# Fitting an antibody to cold shock protein ScoF

How can one binder accommodate exposed aromatic rings, basic side chains and acidic loops, all crowded together? That is the problem this site on the bacterial cold shock protein ScoF poses for an antibody Fv. Every structure and binding outcome here is computed rather than measured.

Target sequence: MAEGTIKRLTDKGFGFIDTGTDKDMFFHMSNLEGVRYEELHEGQRVSYTPGEGPKGPRAENVKPV

Starting antibody: VH: QVQLQQSGPRLVRPSQTLSLTCAISGDSNFISDHDWNWIRQSPSRGLEWLGYTYAGYVHDNDYAVSVKSRITVNPDTSRNQFTLQLNSVTPEDTALYYCARDYSSSTSLYWGQGTLVTVSS VL: QSALTQPASVSGSPGQSITISCTGTSSDVRLLNLISWYQQHPDKAPKVLLYYVNKRPSGVSSRFSGSKSGNTASLTISGLQAEDQADYHCSSRDSSIPGVFGGGTKLTVL

A model of the two together, with the target as the first chain:
Amino acid sequence: MAEGTIKRLTDKGFGFIDTGTDKDMFFHMSNLEGVRYEELHEGQRVSYTPGEGPKGPRAENVKPV
Amino acid sequence: QVQLQQSGPRLVRPSQTLSLTCAISGDSNFISDHDWNWIRQSPSRGLEWLGYTYAGYVHDNDYAVSVKSRITVNPDTSRNQFTLQLNSVTPEDTALYYCARDYSSSTSLYWGQGTLVTVSS
Amino acid sequence: QSALTQPASVSGSPGQSITISCTGTSSDVRLLNLISWYQQHPDKAPKVLLYYVNKRPSGVSSRFSGSKSGNTASLTISGLQAEDQADYHCSSRDSSIPGVFGGGTKLTVL
């Protein structure tokens, strides 16, 4: 379980989490829990599970903290 | 530290295409890991964000409405650089152009040195 | 008009504290959580002072601090010094505009 800050939300149903490292973490709305994508905002704290997608690392189990 | 080195012409004639390049260097600083931006500064408009590119898990771009019909920002992962192309320029596009890496909690936003581009006959 | 409004100028004397405001026009004040502040001396690129409202990068003096309240973010400079005379910009994102800068504030140290 990790935490980060949403730094970008796109109108295409995906965004990026600032992980506190040199690499941003991609997430897709299909990996959200307990919230709709349109309810998220940039600057919001989230918890997530670091995961692996077909194109590399991506967040899973993304939910507001 | 990340370093952003800009290159490109300083004088462009009206109706031509302005093309600038931003080369990225520094430890563990790859184009696929961050958002990369073009920003310009003029006396009349101040600092103005133009657009970004992201070429990590997905390829994504977005552009300011004021230039959206004329702008392209392209990543070049093999050379660790990204470019700005602004078509059909007018004297109102005269500005100091900066490339920049987006900010994160572990690093500061890094700006290139700036390129003053004059659009005139 | 910028979605972020800054005063055009502020001034102060050496040793004083001053505050520069950055007010959003968006109804969603949560976007101010991404406010960054930049210092720009003449003929130089902007230099980040603060990001995420109040986070200070390594090498930036603790005389620079940030806060937000309601729809306004603030940069405070304590113990003013002559070298603080510069332009100061706030920046953030809006849900409809991926990047936005305030109009800038010229600080004069008297």

Numbering is sequential along each chain. Antibody residues are marked VH or VL, and all others belong to the target. Each trial modifies the parent sequence, the best design so far, and its substitutions are kept only where stated.

## The aromatic patch and its surroundings

Do Y to I at VH position 54, V to L at VH position 58 and L to E at VL position 31 compromise binding? Yes, predicted binding is weaker. In the parent sequence, VH Y54 rests against target F16 and VH V58 against F14 and F26, while VL L31 has no steady partner. The variant cannot be placed reliably, so a poorer fit to these rings is only an inference.

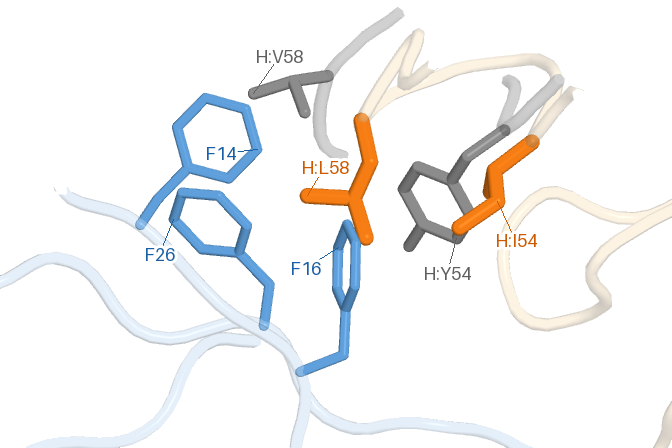
VH V58L and Y54I, overlaid on the parent pose near target F14, F16 and F26, with old side chains gray, new ones orange and target residues blue. Throughout, dashed lines are the polar contacts of just the one model drawn; the text goes by what most predictions agree on, which may be fewer bonds.

Is it true that D to W at VH position 35, Y to S at VH position 57 and P to W at VL position 98 make a poorer binder? No, predicted binding is comparable, and the parent sequence stays. VH S57 gives up most of the tyrosine's contact with F26 and the loop around K55. VH W35 trades a salt bridge to R8 for packing against K7, R8 and F16 and a hydrogen bond to D24. VL W98 and VH D62 also engage R8, so gains may offset losses.

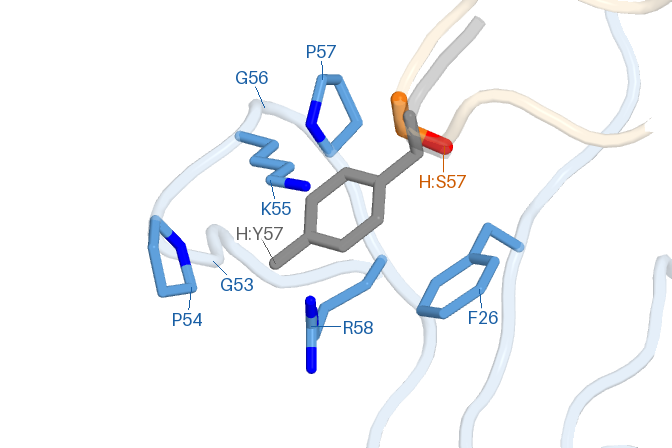
VH Y57S beside target F26 and the stretch from G53 to R58.

Is binding diminished by D to W at VH position 33, D to E at VH position 102 and L to Y at VL position 34? Yes, it is predicted to fall. Originally, VH D33 touches K23, VH D102 forms a salt bridge with K7, and VL L34 lies against E42 and G43. All three replacements are larger and may crowd the interface, but no dependable structure confirms this.

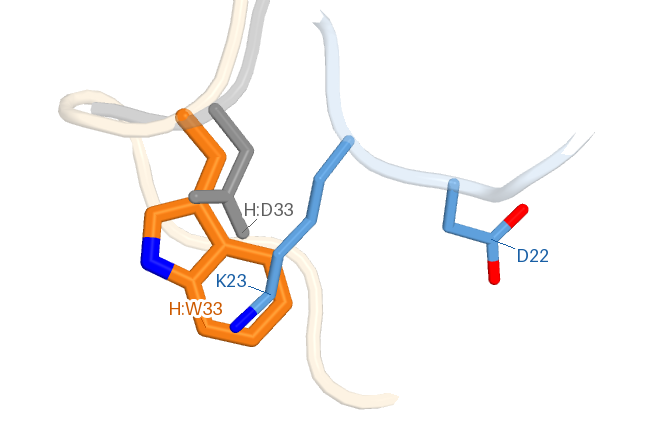
VH D33W, overlaid on the parent pose near target D22 and K23.

How does a variant with H to L at VH position 34 and S to M at VL position 95 compare? It is predicted to bind far more tightly and becomes the parent sequence. VH L34 still touches D22, though the histidine's hydrogen bond to that backbone is gone. Where VL S95 had no steady contact, methionine reaches L9, T10 and D11, and its backbone hydrogen-bonds to E42. VL N33 also gains a bond to the E42 backbone, and VL L34 meets K7. The longer side chain plausibly helps, but neither substitution is tested alone.

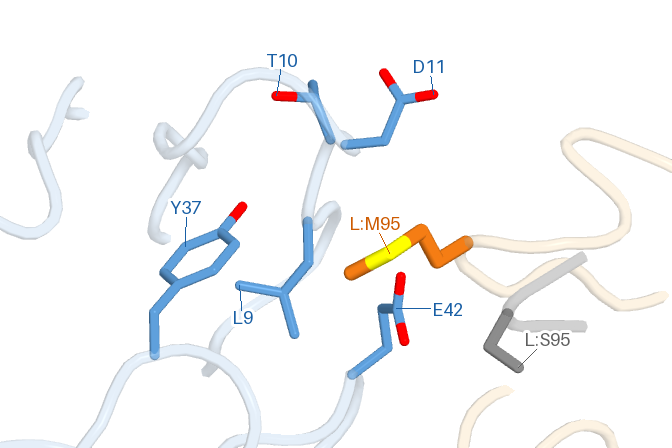
VL S95M among target L9, T10, D11, Y37 and E42.

Do V to F at VH position 58 and Y to N at VH position 103 compromise binding? Yes, severely, according to the prediction. VH V58 sits against F14, F16 and F26, and the backbone of VH Y103 bonds to K7. Another ring may not fit where valine does, although the variant's placement is too uncertain to tell.

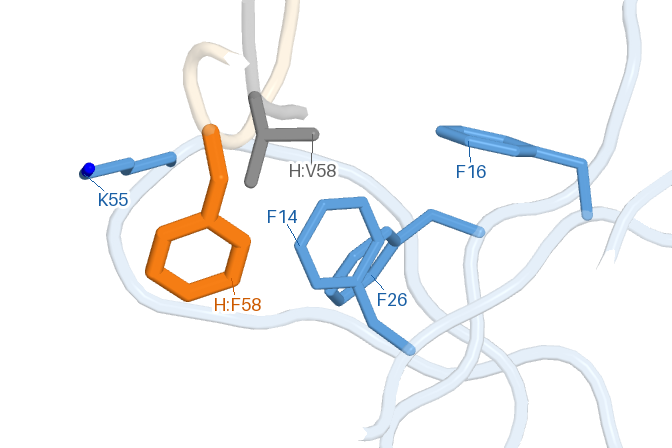
VH V58F beside target F14, F16, F26 and K55.

## CDR-L3 and the target's charged residues

Is the antibody a poorer binder with V to I at VH position 58, D to L at VH position 60 and R to L at VL position 93? Yes, it is modelled as far poorer, with no trustworthy arrangement on the target. Leucine can reproduce neither the salt bridge from VH D60 to K12 nor the hydrogen bond from VL R93 to the K7 backbone. Isoleucine also adds bulk beside the target's phenylalanines. Any of these could contribute.

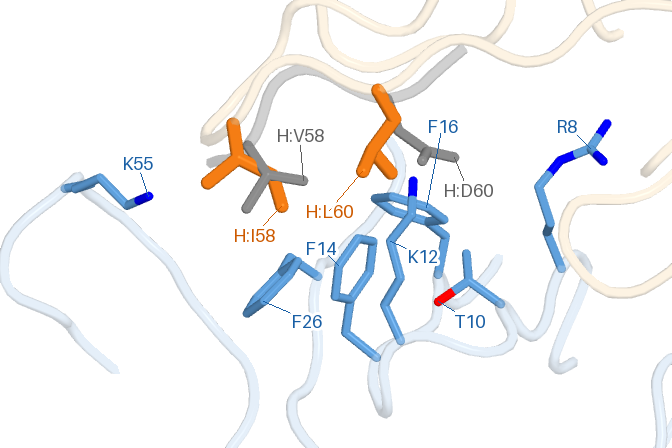
VH V58I and D60L, overlaid on the parent pose near target K12, F14, F16 and F26.

Is binding diminished by R to E at VL position 93 and P to N at VL position 98? Yes, predicted binding drops sharply. VL R93 sits near the like charges of K7 and R8, yet it bonds to the K7 backbone and lies along R8. Glutamate, despite its complementary charge, only grazes them. VL N98 loses proline's faint touch on R8, and VL L34 parts from K7. Lost contact seems to outweigh any relief from repulsion.

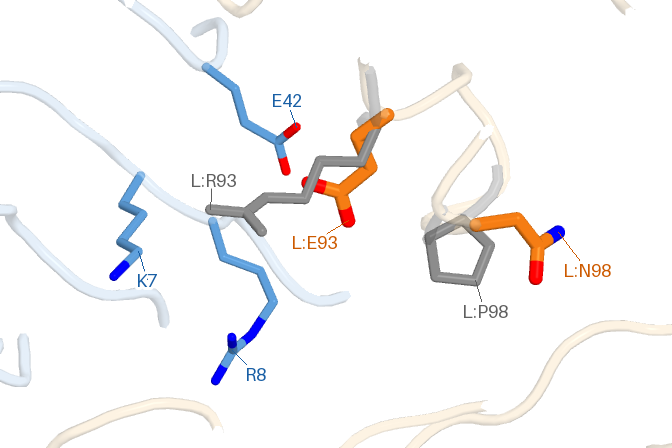
VL R93E and P98N near target K7, R8 and E42.

How does the antibody fare with I to L at VH position 31, L to Y at VL position 34 and M to S at VL position 95? It is expected to bind far more weakly. VH I31 has no steady contact, but VL L34 fits against K7, E42 and G43, and VL M95 covers L9 through D11. Tyrosine may be too large and serine too short, though the new contacts cannot be established.

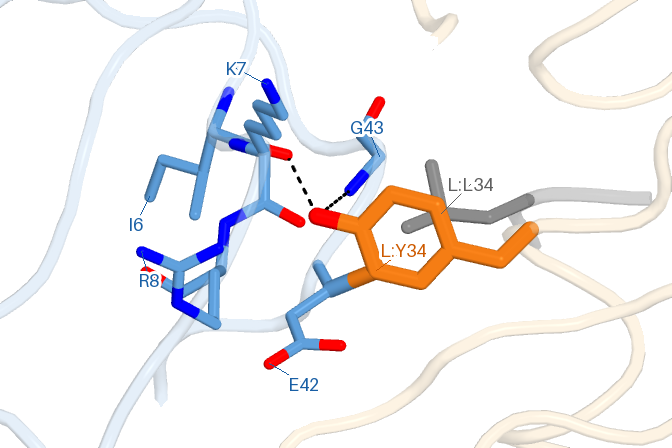
VL L34Y beside target K7, E42 and G43.

Do D to N at VH position 33 and R to E at VL position 93 compromise binding? Yes, the computed loss is large. VH N33 preserves the contact with K23 and the backbone bond to D24. VL E93 forms a salt bridge with R8, but gives up the K7 backbone bond and approaches the negative E42. VL L34 loses K7 and VL M95 loses D11. New links from VH D102 to R8 and VH S105 to D18 apparently do not compensate.

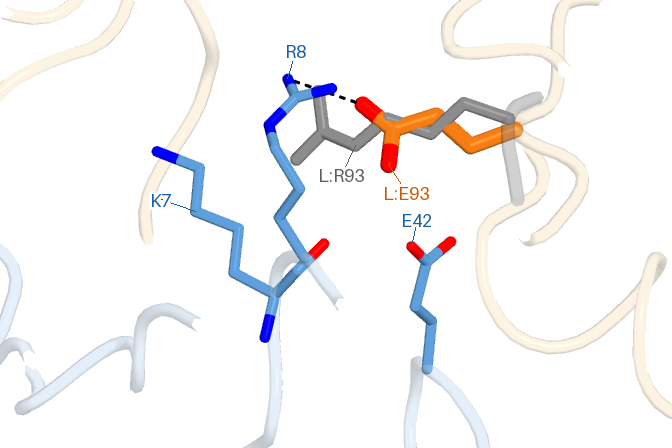
VL R93E with target K7, R8 and E42.

Is it true that L to H at VH position 34, V to I at VH position 58 and P to N at VL position 98 weaken binding? Yes, greatly, in the prediction. VH H34 regains its bond to the D22 backbone, and VL N98 brushes R8 as proline did. However, VH I58 loses F16, VH Y57 loses P57, and VL N33 and VL L34 release E42 and K7 respectively. Such scattered losses suggest a shift in the overall fit.

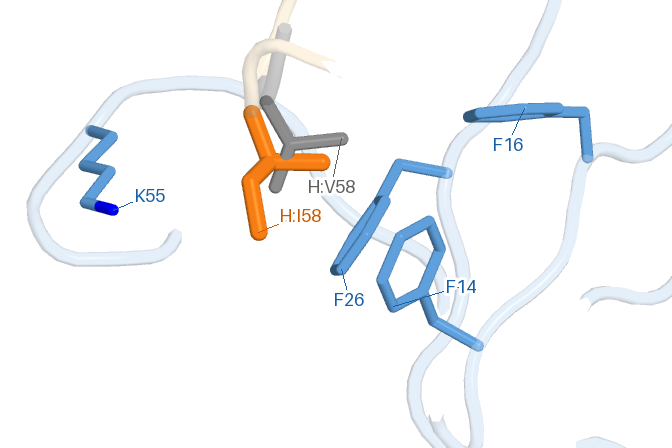
VH V58I near target F14, F16, F26 and K55.

How does binding change with L to R at VH position 34, R to E at VL position 93 and M to R at VL position 95? It is predicted to tighten, and this variant becomes the parent sequence. VL R95 gives up T10 and D11, keeps L9 and E42, and adds a hydrogen bond to the L40 backbone, a natural role for a long side chain with a polar tip. VL E93 exchanges the K7 backbone bond for a salt bridge with R8. VH R34 still touches D22, although near the positive K7. Since VL E93 also appears in much weaker variants, its value probably depends on the accompanying residues.

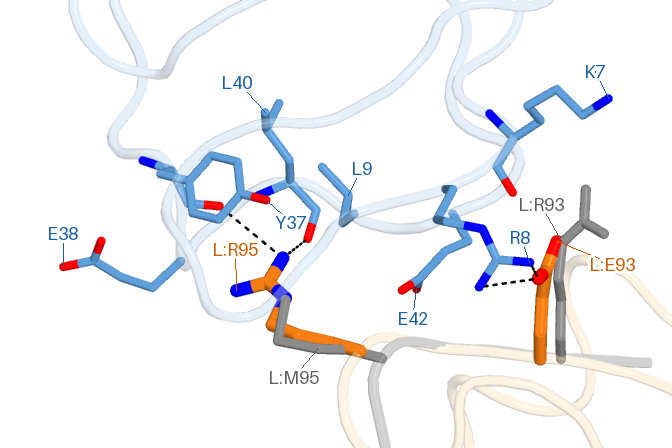
VL M95R and R93E among target K7, R8, L9, L40 and E42.

## CDR-H1, CDR-H2 and the tip of CDR-L3

Do Y to H at VH position 57 and R to W at VL position 95 compromise binding? Yes, predicted binding is far weaker, and the complex has no reliable geometry. VH Y57 spans F26, G53, K55, G56 and R58, and hydrogen-bonds to R58. Histidine has less reach, while tryptophan seems unlikely to copy the bond from VL R95 to L40.

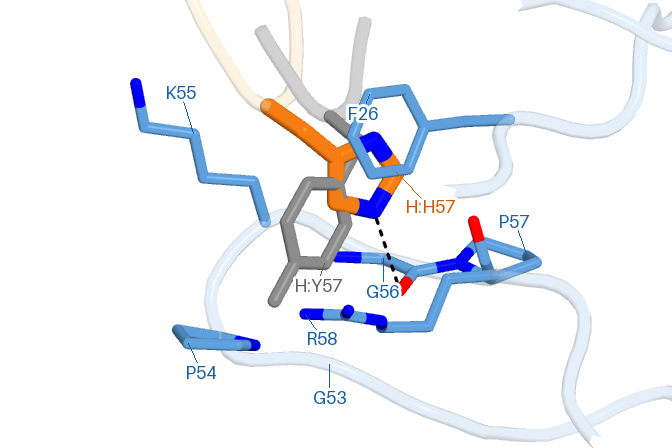
VH Y57H against target F26 and residues G53 to R58.

Does the antibody bind more poorly with D to N at VH position 33, R to L at VH position 34 and R to S at VL position 95? Yes, far more poorly, as modelled. Neutral VH N33 loses the parent's salt bridge to K23, while VH L34 touches both D22 and K23. VL S95 scarcely reaches L9 and E42 and makes no bond to L40. Because VH L34 also occurs in an improved design, the other two substitutions are likelier causes.

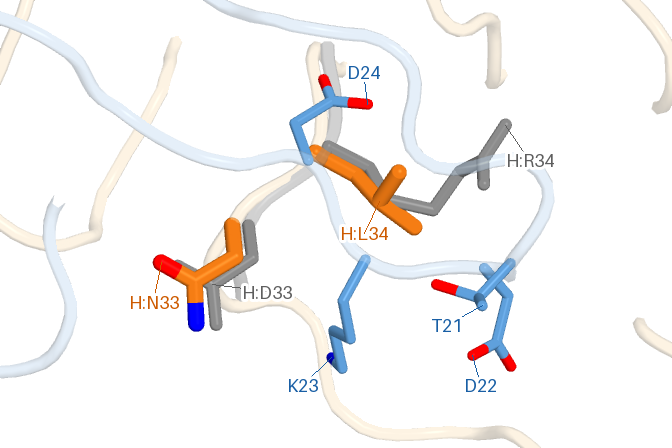
VH R34L and D33N beside target T21, D22, K23 and D24.

Is binding diminished by Y to H at VH position 54, Y to F at VH position 57 and S to D at VH position 105? Yes, the predicted decline is steep. With the variant's placement unresolved, only the old contacts offer clues. Histidine alters the ring touching F16, phenylalanine lacks a hydroxyl to bond with R58, and aspartate puts a negative charge where the VH S105 backbone meets the acidic D18.

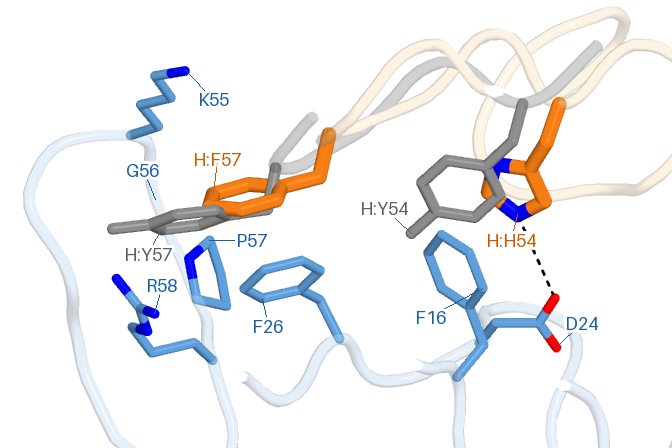
VH Y57F and Y54H near target F16, F26, K55 and R58.

How does a variant with Y to A at VH position 52 and R to P at VL position 95 compare? It is expected to bind much more weakly, and its position on the target is uncertain. Alanine removes the ring lying against R8. Proline has neither arginine's reach toward L40 nor a backbone NH, which may also cost the bond to E42.

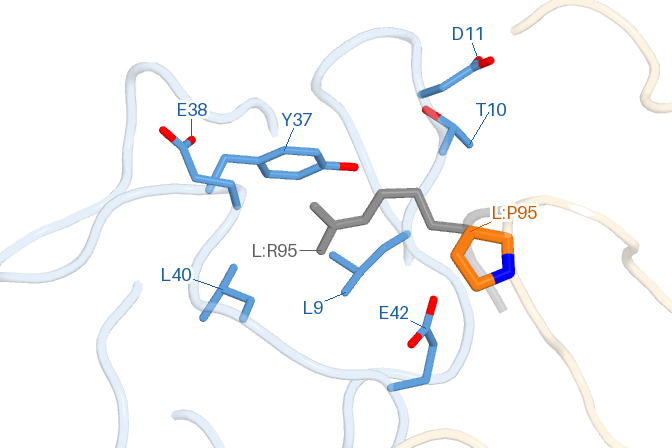
VL R95P, overlaid on the parent pose near target L9, L40 and E42.

## The acidic loop and the light-chain contacts

Do R to L at VH position 34, T to G at VH position 107 and E to R at VL position 93 compromise binding? No, they strengthen predicted binding and are carried forward. VH L34 touches D24 instead of D22 and removes a positive charge near K7. VL R93 trades the R8 salt bridge for packing and the K7 backbone bond. Neither residue at VH position 107 makes steady contact, but VH R101 now pairs with D22 and VH S106 meets T21. Glycine may let CDR-H3 settle differently, though its effect is not isolated.

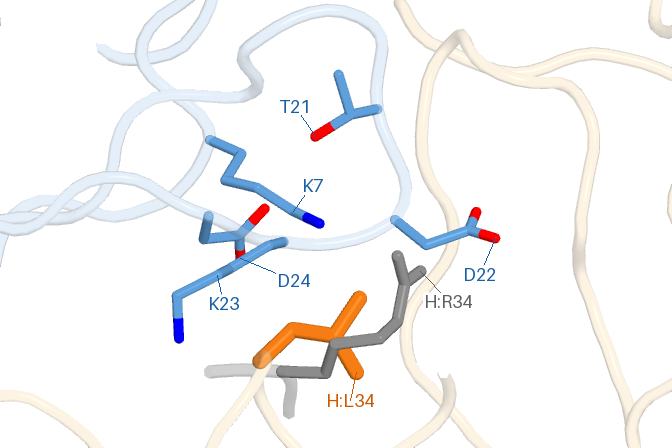
VH R34L near target K7 and residues T21 to D24.

Is it true that L to F at VL position 34, R to A at VL position 93 and R to S at VL position 95 make a poorer binder? Yes, a far poorer one by prediction, with no convincing bound arrangement. The short replacements probably cannot reach the K7 and L40 backbones as the arginines do, and phenylalanine adds bulk beside K7, E42 and G43.

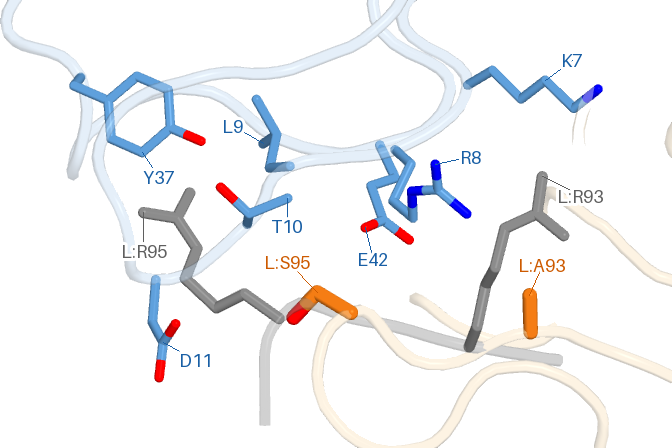
VL R95S and R93A beside target K7, R8, L9 and E42.

Is binding diminished by D to W at VH position 33, L to F at VL position 34 and P to Y at VL position 98? Yes, computed binding is greatly diminished. VH W33 reaches P57 but forfeits the K23 salt bridge, and VL Y98 loses the backbone bond to R8. VH N61 also releases K12. VL F34 retains leucine's partners, so its contacts do not explain the decline.

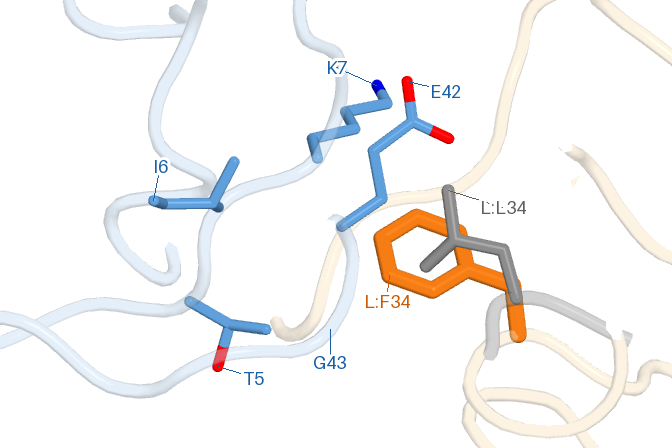
VL L34F with target K7, E42 and G43.

## The whole interface

Which design ranks highest overall? It is the one that differs from the start by H to L at VH position 34, T to G at VH position 107 and S to R at VL position 95. Its interface is confidently modelled, and its predicted binding is far stronger than the starting antibody's.

Its sequence: VH: QVQLQQSGPRLVRPSQTLSLTCAISGDSNFISDLDWNWIRQSPSRGLEWLGYTYAGYVHDNDYAVSVKSRITVNPDTSRNQFTLQLNSVTPEDTALYYCARDYSSSGSLYWGQGTLVTVSS VL: QSALTQPASVSGSPGQSITISCTGTSSDVRLLNLISWYQQHPDKAPKVLLYYVNKRPSGVSSRFSGSKSGNTASLTISGLQAEDQADYHCSSRDRSIPGVFGGGTKLTVL

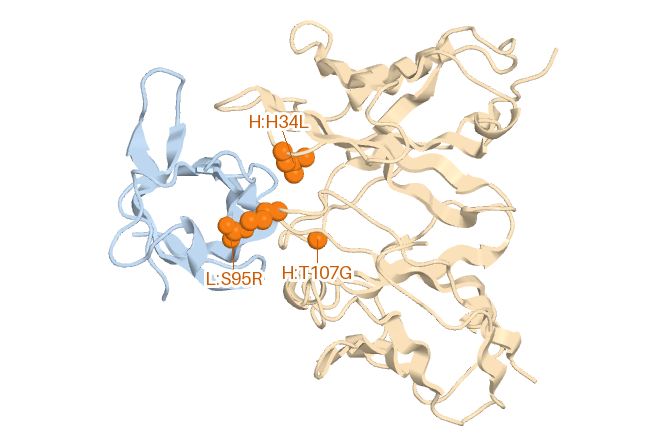
The whole complex, with the target pale blue, the antibody pale orange and side chains that differ from the start as orange spheres.

What does ScoF want from a binder? Because substitutions come in groups, preferences at single positions remain inferences. Over the target's phenylalanines, the predictions favor tyrosines at VH positions 54 and 57 and a compact valine at VH position 58, with VH Y52 against neighboring R8. They favor aspartates at VH positions 33, 35, 60 and 102, paired with K23, R8, K12 and K7 respectively. Beside the acidic loop, the favored combination is VH L34 and VH G107, with VH R101 reaching D22.

On the light chain, the predictions favor leucine at VL position 34, proline at VL position 98 and a long, flexible side chain at VL position 95, either methionine or an arginine that reaches the L40 backbone. VL R93 suits the K7 backbone despite nearby positive charges, while glutamate there accompanies a gain in only one combination. The predictions weigh against enlarging VH V58, placing aromatic rings at VL position 34, neutralizing VH D33, or putting serine, proline or tryptophan at VL position 95.